# Mutational analysis of a minibinder against an acyl-CoA thioesterase

The target was an acyl-CoA thioesterase from Flammeovirgaceae.

Target sequence: MELVKELIKKPESKSIIRFQDCDPYGHLNNARYLDYFVNAREDHLLKYYDLDLFKMSKEQGIGFVVRQNQISYFRPANLMEEVVIQSALIAFNESTVKIEMQMFNKNKSEFKAVLWADYVAMDLRSGKRTVFPDDMYNLLEMVKIEDANGSSDSFESRVYQIAKALKKG

Starting binder sequence: SFFDDFDDDDDEFSFKIVLPNEEDGDLDSLSLHFKKGGVAVKVNGEPYAFVPKEDLEELEDVIEEIDDELGVDFISSVSPFLFL

Computed backbone of the complex, before any changes:
Amino acid sequence: MELVKELIKKPESKSIIRFQDCDPYGHLNNARYLDYFVNAREDHLLKYYDLDLFKMSKEQGIGFVVRQNQISYFRPANLMEEVVIQSALIAFNESTVKIEMQMFNKNKSEFKAVLWADYVAMDLRSGKRTVFPDDMYNLLEMVKIEDANGSSDSFESRVYQIAKALKKG
Amino acid sequence: SFFDDFDDDDDEFSFKIVLPNEEDGDLDSLSLHFKKGGVAVKVNGEPYAFVPKEDLEELEDVIEEIDDELGVDFISSVSPFLFL
Repeated sequence: MELVKELIKKPESKSIIRFQDCDPYGHLNNARYLDYFVNAREDHLLKYYDLDLFKMSKEQGIGFVVRQNQISYFRPANLMEEVVIQSALIAFNESTVKIEMQMFNKNKSEFKAVLWADYVAMDLRSGKRTVFPDDMYNLLEMVKIEDANGSSDSFESRVYQIAKALKKG
Repeated sequence: SFFDDFDDDDDEFSFKIVLPNEEDGDLDSLSLHFKKGGVAVKVNGEPYAFVPKEDLEELEDVIEEIDDELGVDFISSVSPFLFL
């Protein structure tokens, strides 16, 4: 397969908010946002980077364990609403990744939520921290975004920046 | 010691919720730091309580108390993590 010279750094997908995930007011339950984000990131990795995490665990014995989730809610996602979920790699080293994920309404005119998720590579046989395979590490180098405001600041600072941008726009 | 209970170095997992408000610079945060011995609870970055693992059924009450004190709704975001 011929390598694409320029990979998408902010892959996106659409999801429909389902009845079983909503509170009695018809809003996506705050605790269910993580499920939508995780499913979307897995789909983005497979579709845009040919990175199949299940195949990696079975064939290479490498899995990923979440170490931290940081989330903020802005506007509710509504029952049966089609939302857009965007993901981006904002930081990494030899064994960890930090992913920023954002949820919008269908036309991206309304911001709903932001997640920072930190994962650690684990050797599934030993249960110990391990390093990414070389081809995965090279992929991370190619797709990490160079947003200075997102790469060095705290999650609180990121939420503040988003809130200010929404007031201006 | 009390200060050791809030050291992040031994976290197995942590979860943070930040609630923005309509005015610039006003954020409220709750973080739960899951450790071998229990859960350290921080509010706006400061130690609030430590819930030993044998008392984890009380964690919901601690978060509801924070919600009442701050006028916020953190509890609706953490319910999946309270029933490990």

All structures and effects described here were computed, and none was measured by experiment.

1. The mutation I17K greatly reduced predicted target engagement relative to the parent (the best design so far, here the starting binder). I17, in the binder's first strand, had packed against target Y73. With lysine there, no reliable bound arrangement emerged. A charged group is costly to bury, which may explain why it could not replace a nonpolar side chain. The mutation was discarded.

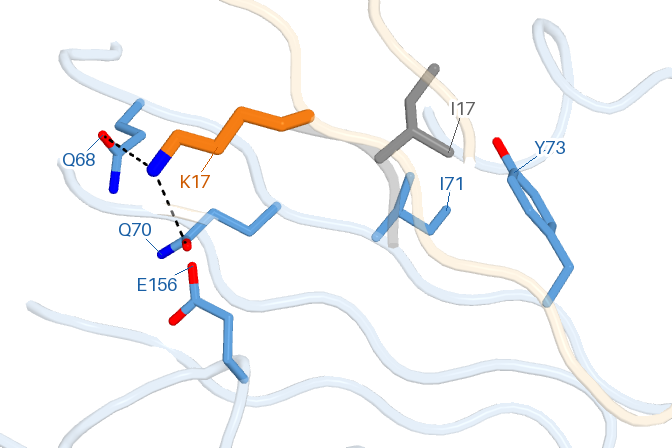
I17K is shown near target I71 and Y73, with the old side chain in gray, the new one in orange and target residues in blue. Only one of the repeated predictions is pictured each time, with dashes for its possible hydrogen bonds; the discussion ignores those that don't recur across predictions.

2. Given S76A, the model expected essentially unaltered binding. S76, in the binder's third helix, only grazed target N29, N30 and A31, and alanine still brushed the latter two. The serine hydroxyl therefore appeared to contribute little. The parent was retained.

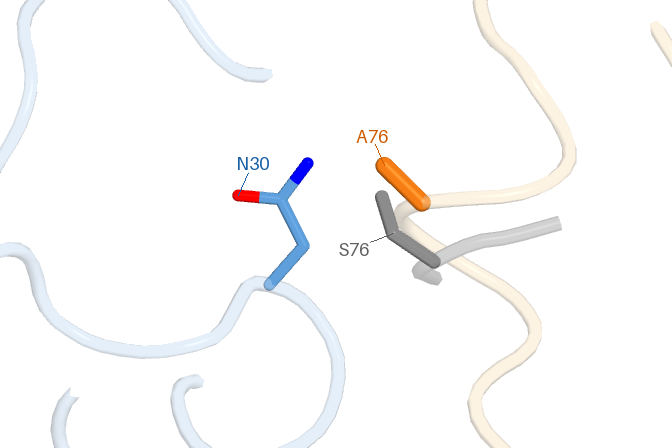
S76A is shown beside target N30.

3. The G25L mutant was classed as affinity-enhancing in the prediction. Glycine, in the binder's second strand, had made only glancing contact with target Y160. Leucine packed against Y160, A163, K164 and K167 along a target helix, and binder F13 also gained contact with target N69. An aromatic ring, a methyl group and the aliphatic stems of lysines offer a largely nonpolar surface, and covering it probably accounted for the gain. This variant became the parent.

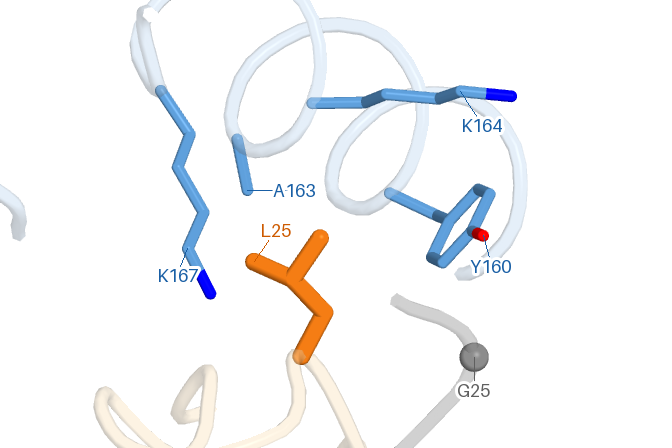
G25L is shown with target Y160, A163, K164 and K167, the old binder being superimposed on the new pose.

4. In the F3E variant, predicted recognition of the target was intact. Neither residue at this position in the binder's first helix made steady contact with the target, consistent with its tolerating a change from aromatic to acidic. Binder F13 lost its contact with target N69 at no evident cost. The mutation was not adopted.

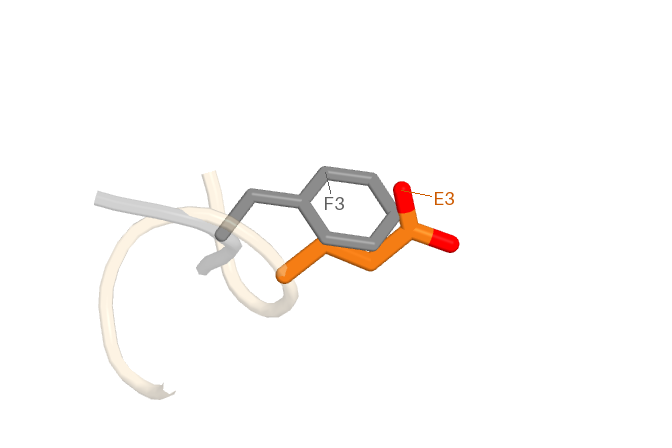
F3E is shown with no target residue close enough to be drawn.

5. The effect of L27D was a large fall in predicted engagement. L27, in the binder's second strand, had packed against target E156 and Y160, whereas the aspartate variant could not be placed on the target with confidence. Aspartate offers little nonpolar surface and would bring a negative charge close to E156, so lost packing and repulsion may both have contributed. Leucine was kept.

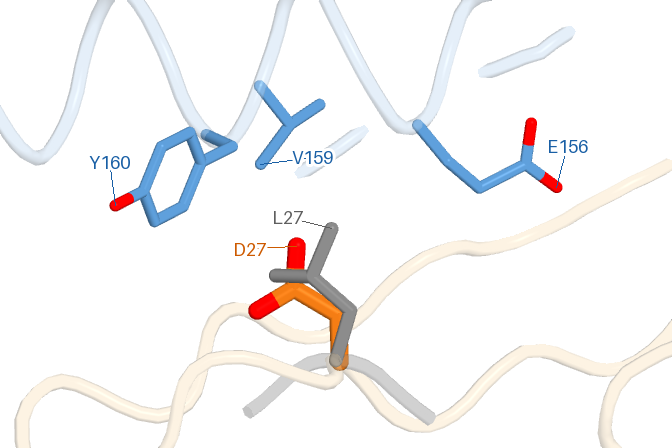
L27D is shown near target E156, V159 and Y160.

6. With P20V, the model expected improved binding. Proline, in the binder's first strand, had packed against target F74 and V159. Valine preserved that packing and also reached target A163. Its small, branched side chain plausibly fitted this nonpolar patch better, and valine also suits a strand backbone better than proline does. This variant, carrying G25L and P20V, became the parent.

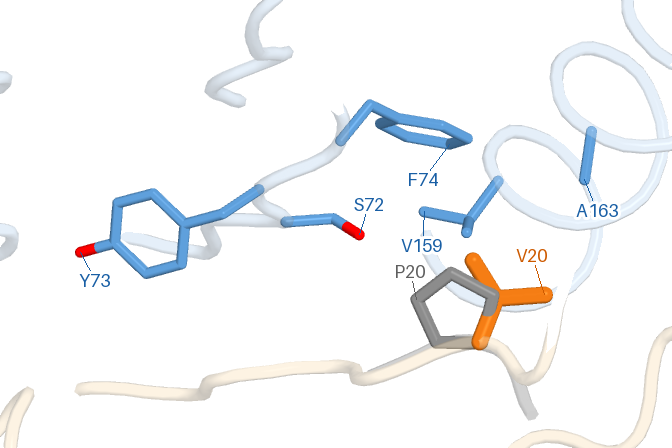
P20V is shown with target S72, Y73, F74, V159 and A163.

7. The D5L mutant was predicted to be affinity-neutral. Neither aspartate nor leucine at this site in the binder's first helix engaged the target consistently. Added hydrophobicity is unlikely to help where there is no surface to pack against. The parent was unchanged.

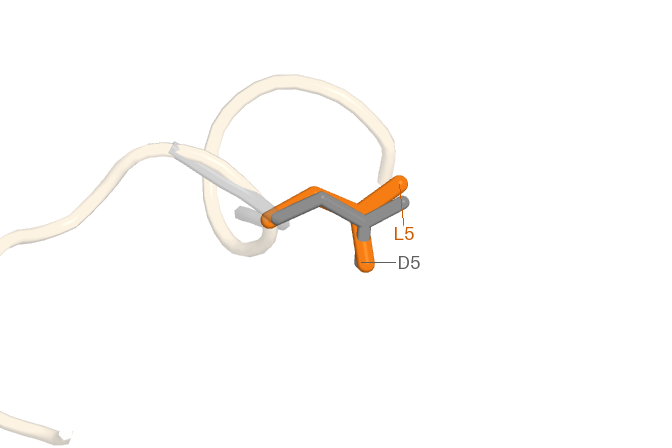
D5L is shown with no target residue within drawing range.

8. In the I17V variant, computed recognition remained about the same. In this parent, binder I17 only lightly touched target I71 and Y73, and valine did likewise, although binder V20 lost contact with target A163. Taken with I17K, the result suggested that nonpolar character mattered more here than exact size. Isoleucine was retained.

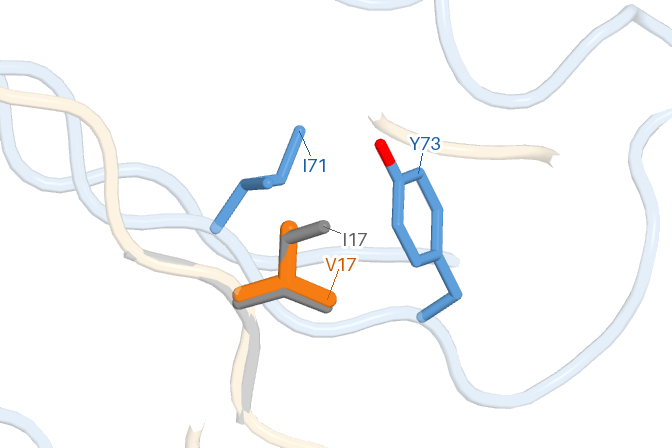
I17V is shown beside target I71 and Y73.

9. F15Q left predicted engagement comparable to that of the parent. F15, in the binder's first strand, had packed against target N69 and I71, while glutamine merely skimmed target L34 and N69. Binder F81 also lost its packing against L34. The contacts alone did not explain this tolerance, but the aromatic ring was evidently dispensable. The mutation was not carried forward.

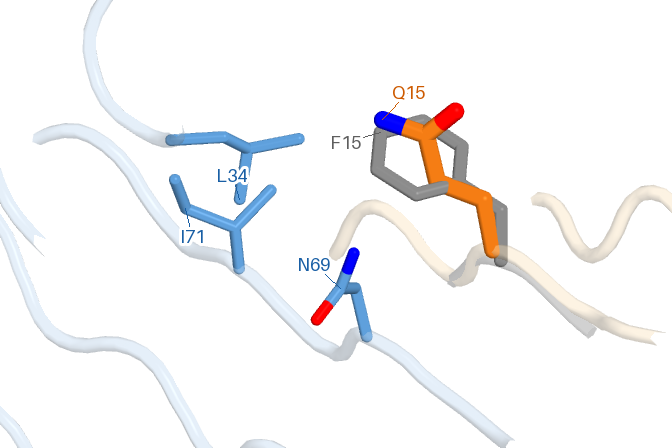
F15Q is shown with target L34, N69 and I71.

10. Given D68E, the model anticipated little change in binding. The mutation lengthened an acidic side chain in the binder's second helix, and neither form had a lasting contact with the target. Binder V20 lost its packing against target V159 without apparent penalty. The parent was kept.

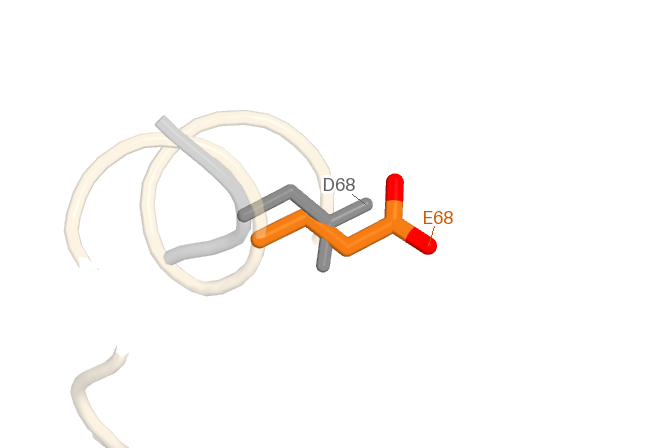
D68E is shown with no target residue near enough to appear.

11. The K53E mutant fell into the affinity-neutral class by prediction. This charge reversal lay in a binder loop that made no stable target contact before or after. Elsewhere, binder F2 gained packing against target W116, S152 and D153, but these additional contacts brought no clear benefit. The mutation was set aside.

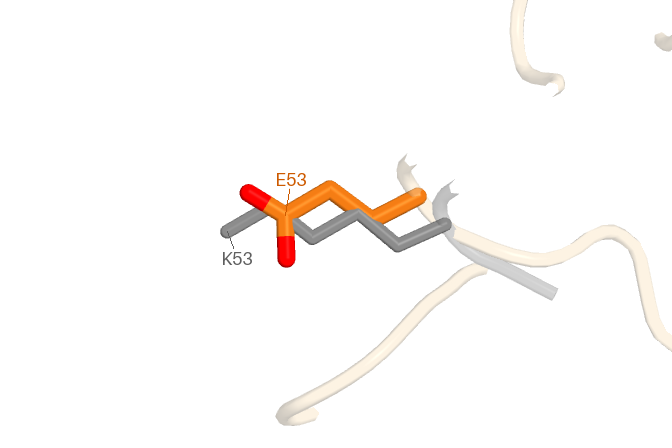
K53E is shown without target residues, none being close enough.

12. In the E12W variant, modelled recognition was largely preserved. E12, in the binder's first strand, had grazed target V66 and R67. Tryptophan formed a hydrogen bond to R67 through the backbone, an interaction that needs no indole ring. Binder F2 gained a backbone hydrogen bond to target K98 and binder F6 packed against target V120, while binder P80 and F81 lost contact with target A31 and L34, respectively. These changes may have offset one another, and the parent stood.

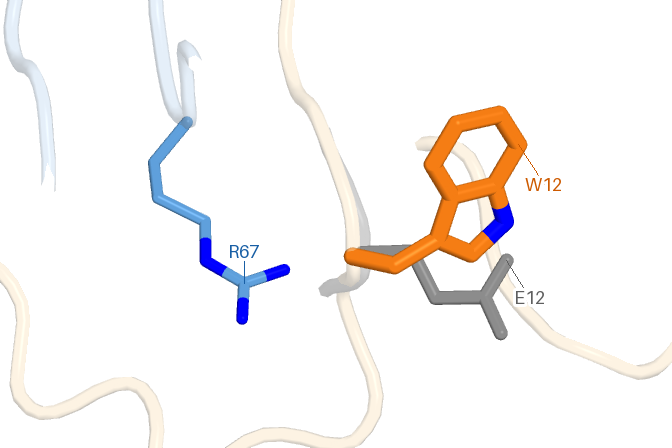
E12W is shown next to target R67.

13. L27P reduced predicted engagement relative to the parent. Leucine had packed against target E156, but proline made no steady target contact, and binder V20 lost its packing against target F74 and V159. Proline lacks an amide hydrogen and may have distorted the binder's second strand. Together with L27D, this suggested a need for a nonpolar side chain long enough to reach the target helix. The mutation was rejected.

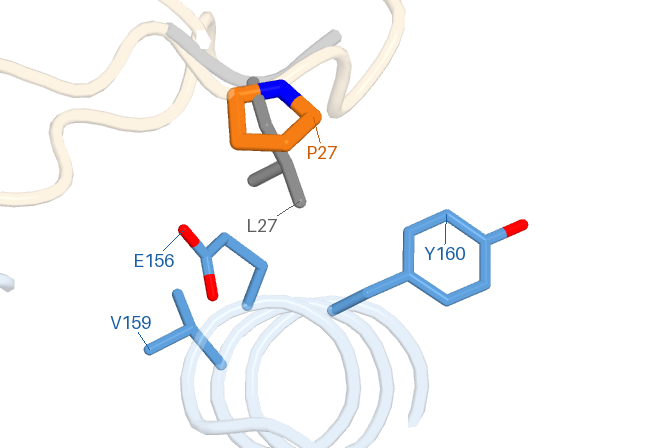
L27P is shown near target E156, V159 and Y160.

14. For F15I, the model expected binding much like the parent's. Isoleucine maintained the packing against target N69 but gave up that against target I71. As with glutamine, removing the ring had little effect, so binder position 15 appeared permissive in both size and polarity. Phenylalanine remained.

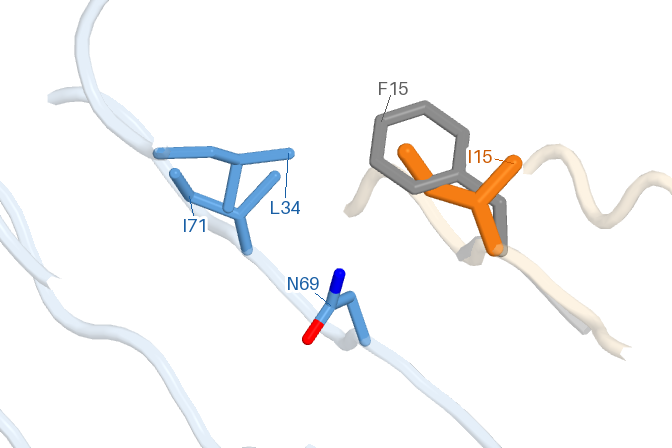
F15I is shown with target L34, N69 and I71.

15. The S77T mutant was computed to be affinity-neutral. Threonine, in the binder's third helix, preserved the serine's hydrogen bond to target N30 and added packing against target N30 and Y73, as its extra methyl group would allow. Meanwhile, binder V20 lost contact with target V159 and A163. Either small hydroxyl-bearing residue seemed adequate, and serine was kept.

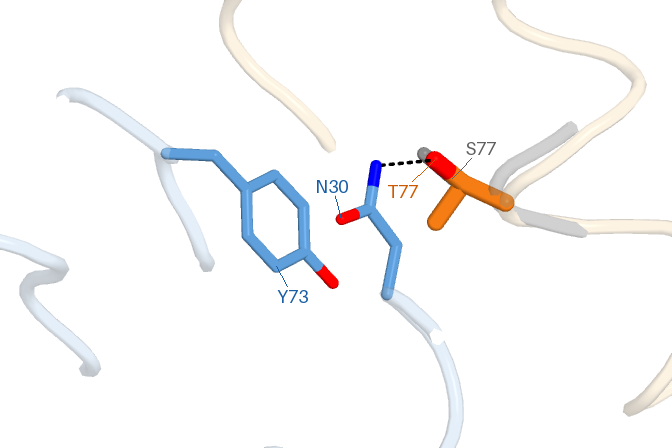
S77T is shown beside target N30 and Y73.

16. In the K16T variant, predicted recognition held steady. K16, in the binder's first strand, had formed a hydrogen bond to target Q70 and a salt bridge to target E156, and had packed against both. Threonine retained only the Q70 packing and the backbone hydrogen bonds to target N69 and I71. Binder L27 gained contact with target Y160, while binder V20 lost target V159. Strand pairing probably mattered more than the salt bridge, since exposed ion pairs often yield little net energy. The mutation was not adopted.

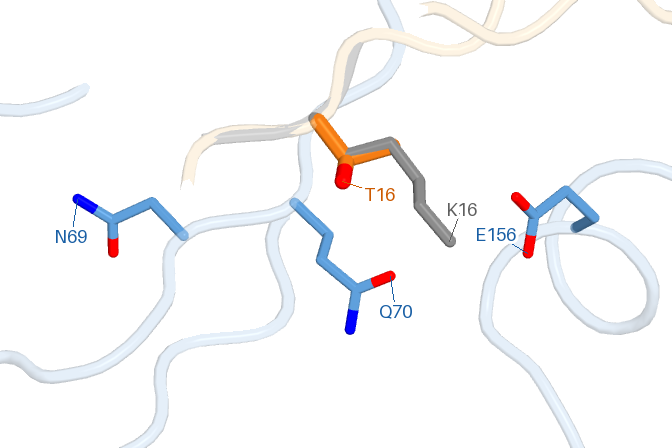
K16T is shown with target N69, Q70 and E156.

17. V20Y lowered predicted engagement compared with the parent. Tyrosine still packed against target F74 and A163 but not V159, and binder E23 lost its backbone hydrogen bond to target K167. Neutral variants had also lost the V159 contact, so that loss alone was an unlikely cause. More plausibly, the ring was too bulky for a site that accommodated proline and valine, and it shifted the neighboring loop. Valine was retained.

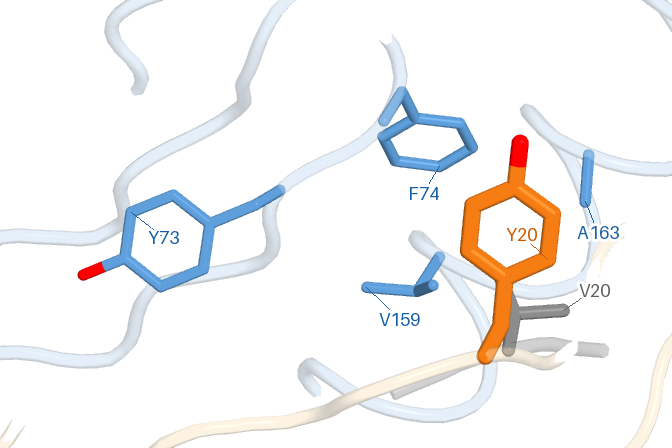
V20Y is shown with target Y73, F74, V159 and A163.

The best design overall carried G25L and P20V. It had a confidently modelled interface and was predicted to bind better than the starting binder.

Final binder sequence: SFFDDFDDDDDEFSFKIVLVNEEDLDLDSLSLHFKKGGVAVKVNGEPYAFVPKEDLEELEDVIEEIDDELGVDFISSVSPFLFL

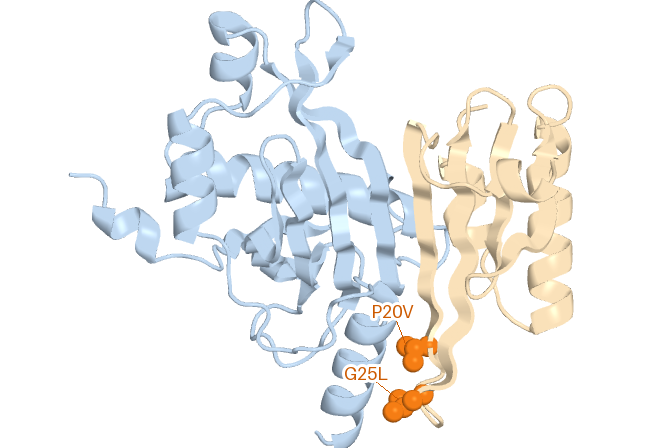
The final complex is shown with the target in pale blue, the binder in pale orange and the side chains that differ from the start as orange spheres.

For this target, the predictions favored a binder strand paired with the target strand running from V66 to Y73. Binder S14, K16 and V18 supplied backbone hydrogen bonds to target R67, N69 and I71. Binder F13 packed against target V66 through N69, and V18 against target F155, E156 and V159, although F13, S14 and V18 were never varied. The binder's third helix added a hydrogen bond from a small hydroxyl-bearing residue at 77 to target N30, with P80 and F81 packing near target A31 and L34.

The predicted gains came from aliphatic side chains facing the target helix that bears V159 through K167. The preferred residues were leucine at binder position 25, covering target Y160, A163, K164 and K167, and a compact valine at 20, against target F74, V159 and A163. The predictions also favored keeping leucine at 27 and isoleucine or valine at 17. They argued against lysine at 17, aspartate or proline at 27, and a bulky ring such as tyrosine at 20. Binder positions 12, 15, 16 and 76 tolerated the substitutions tried, and mutations away from the interface, at 3, 5, 53 and 68, offered no predicted advantage.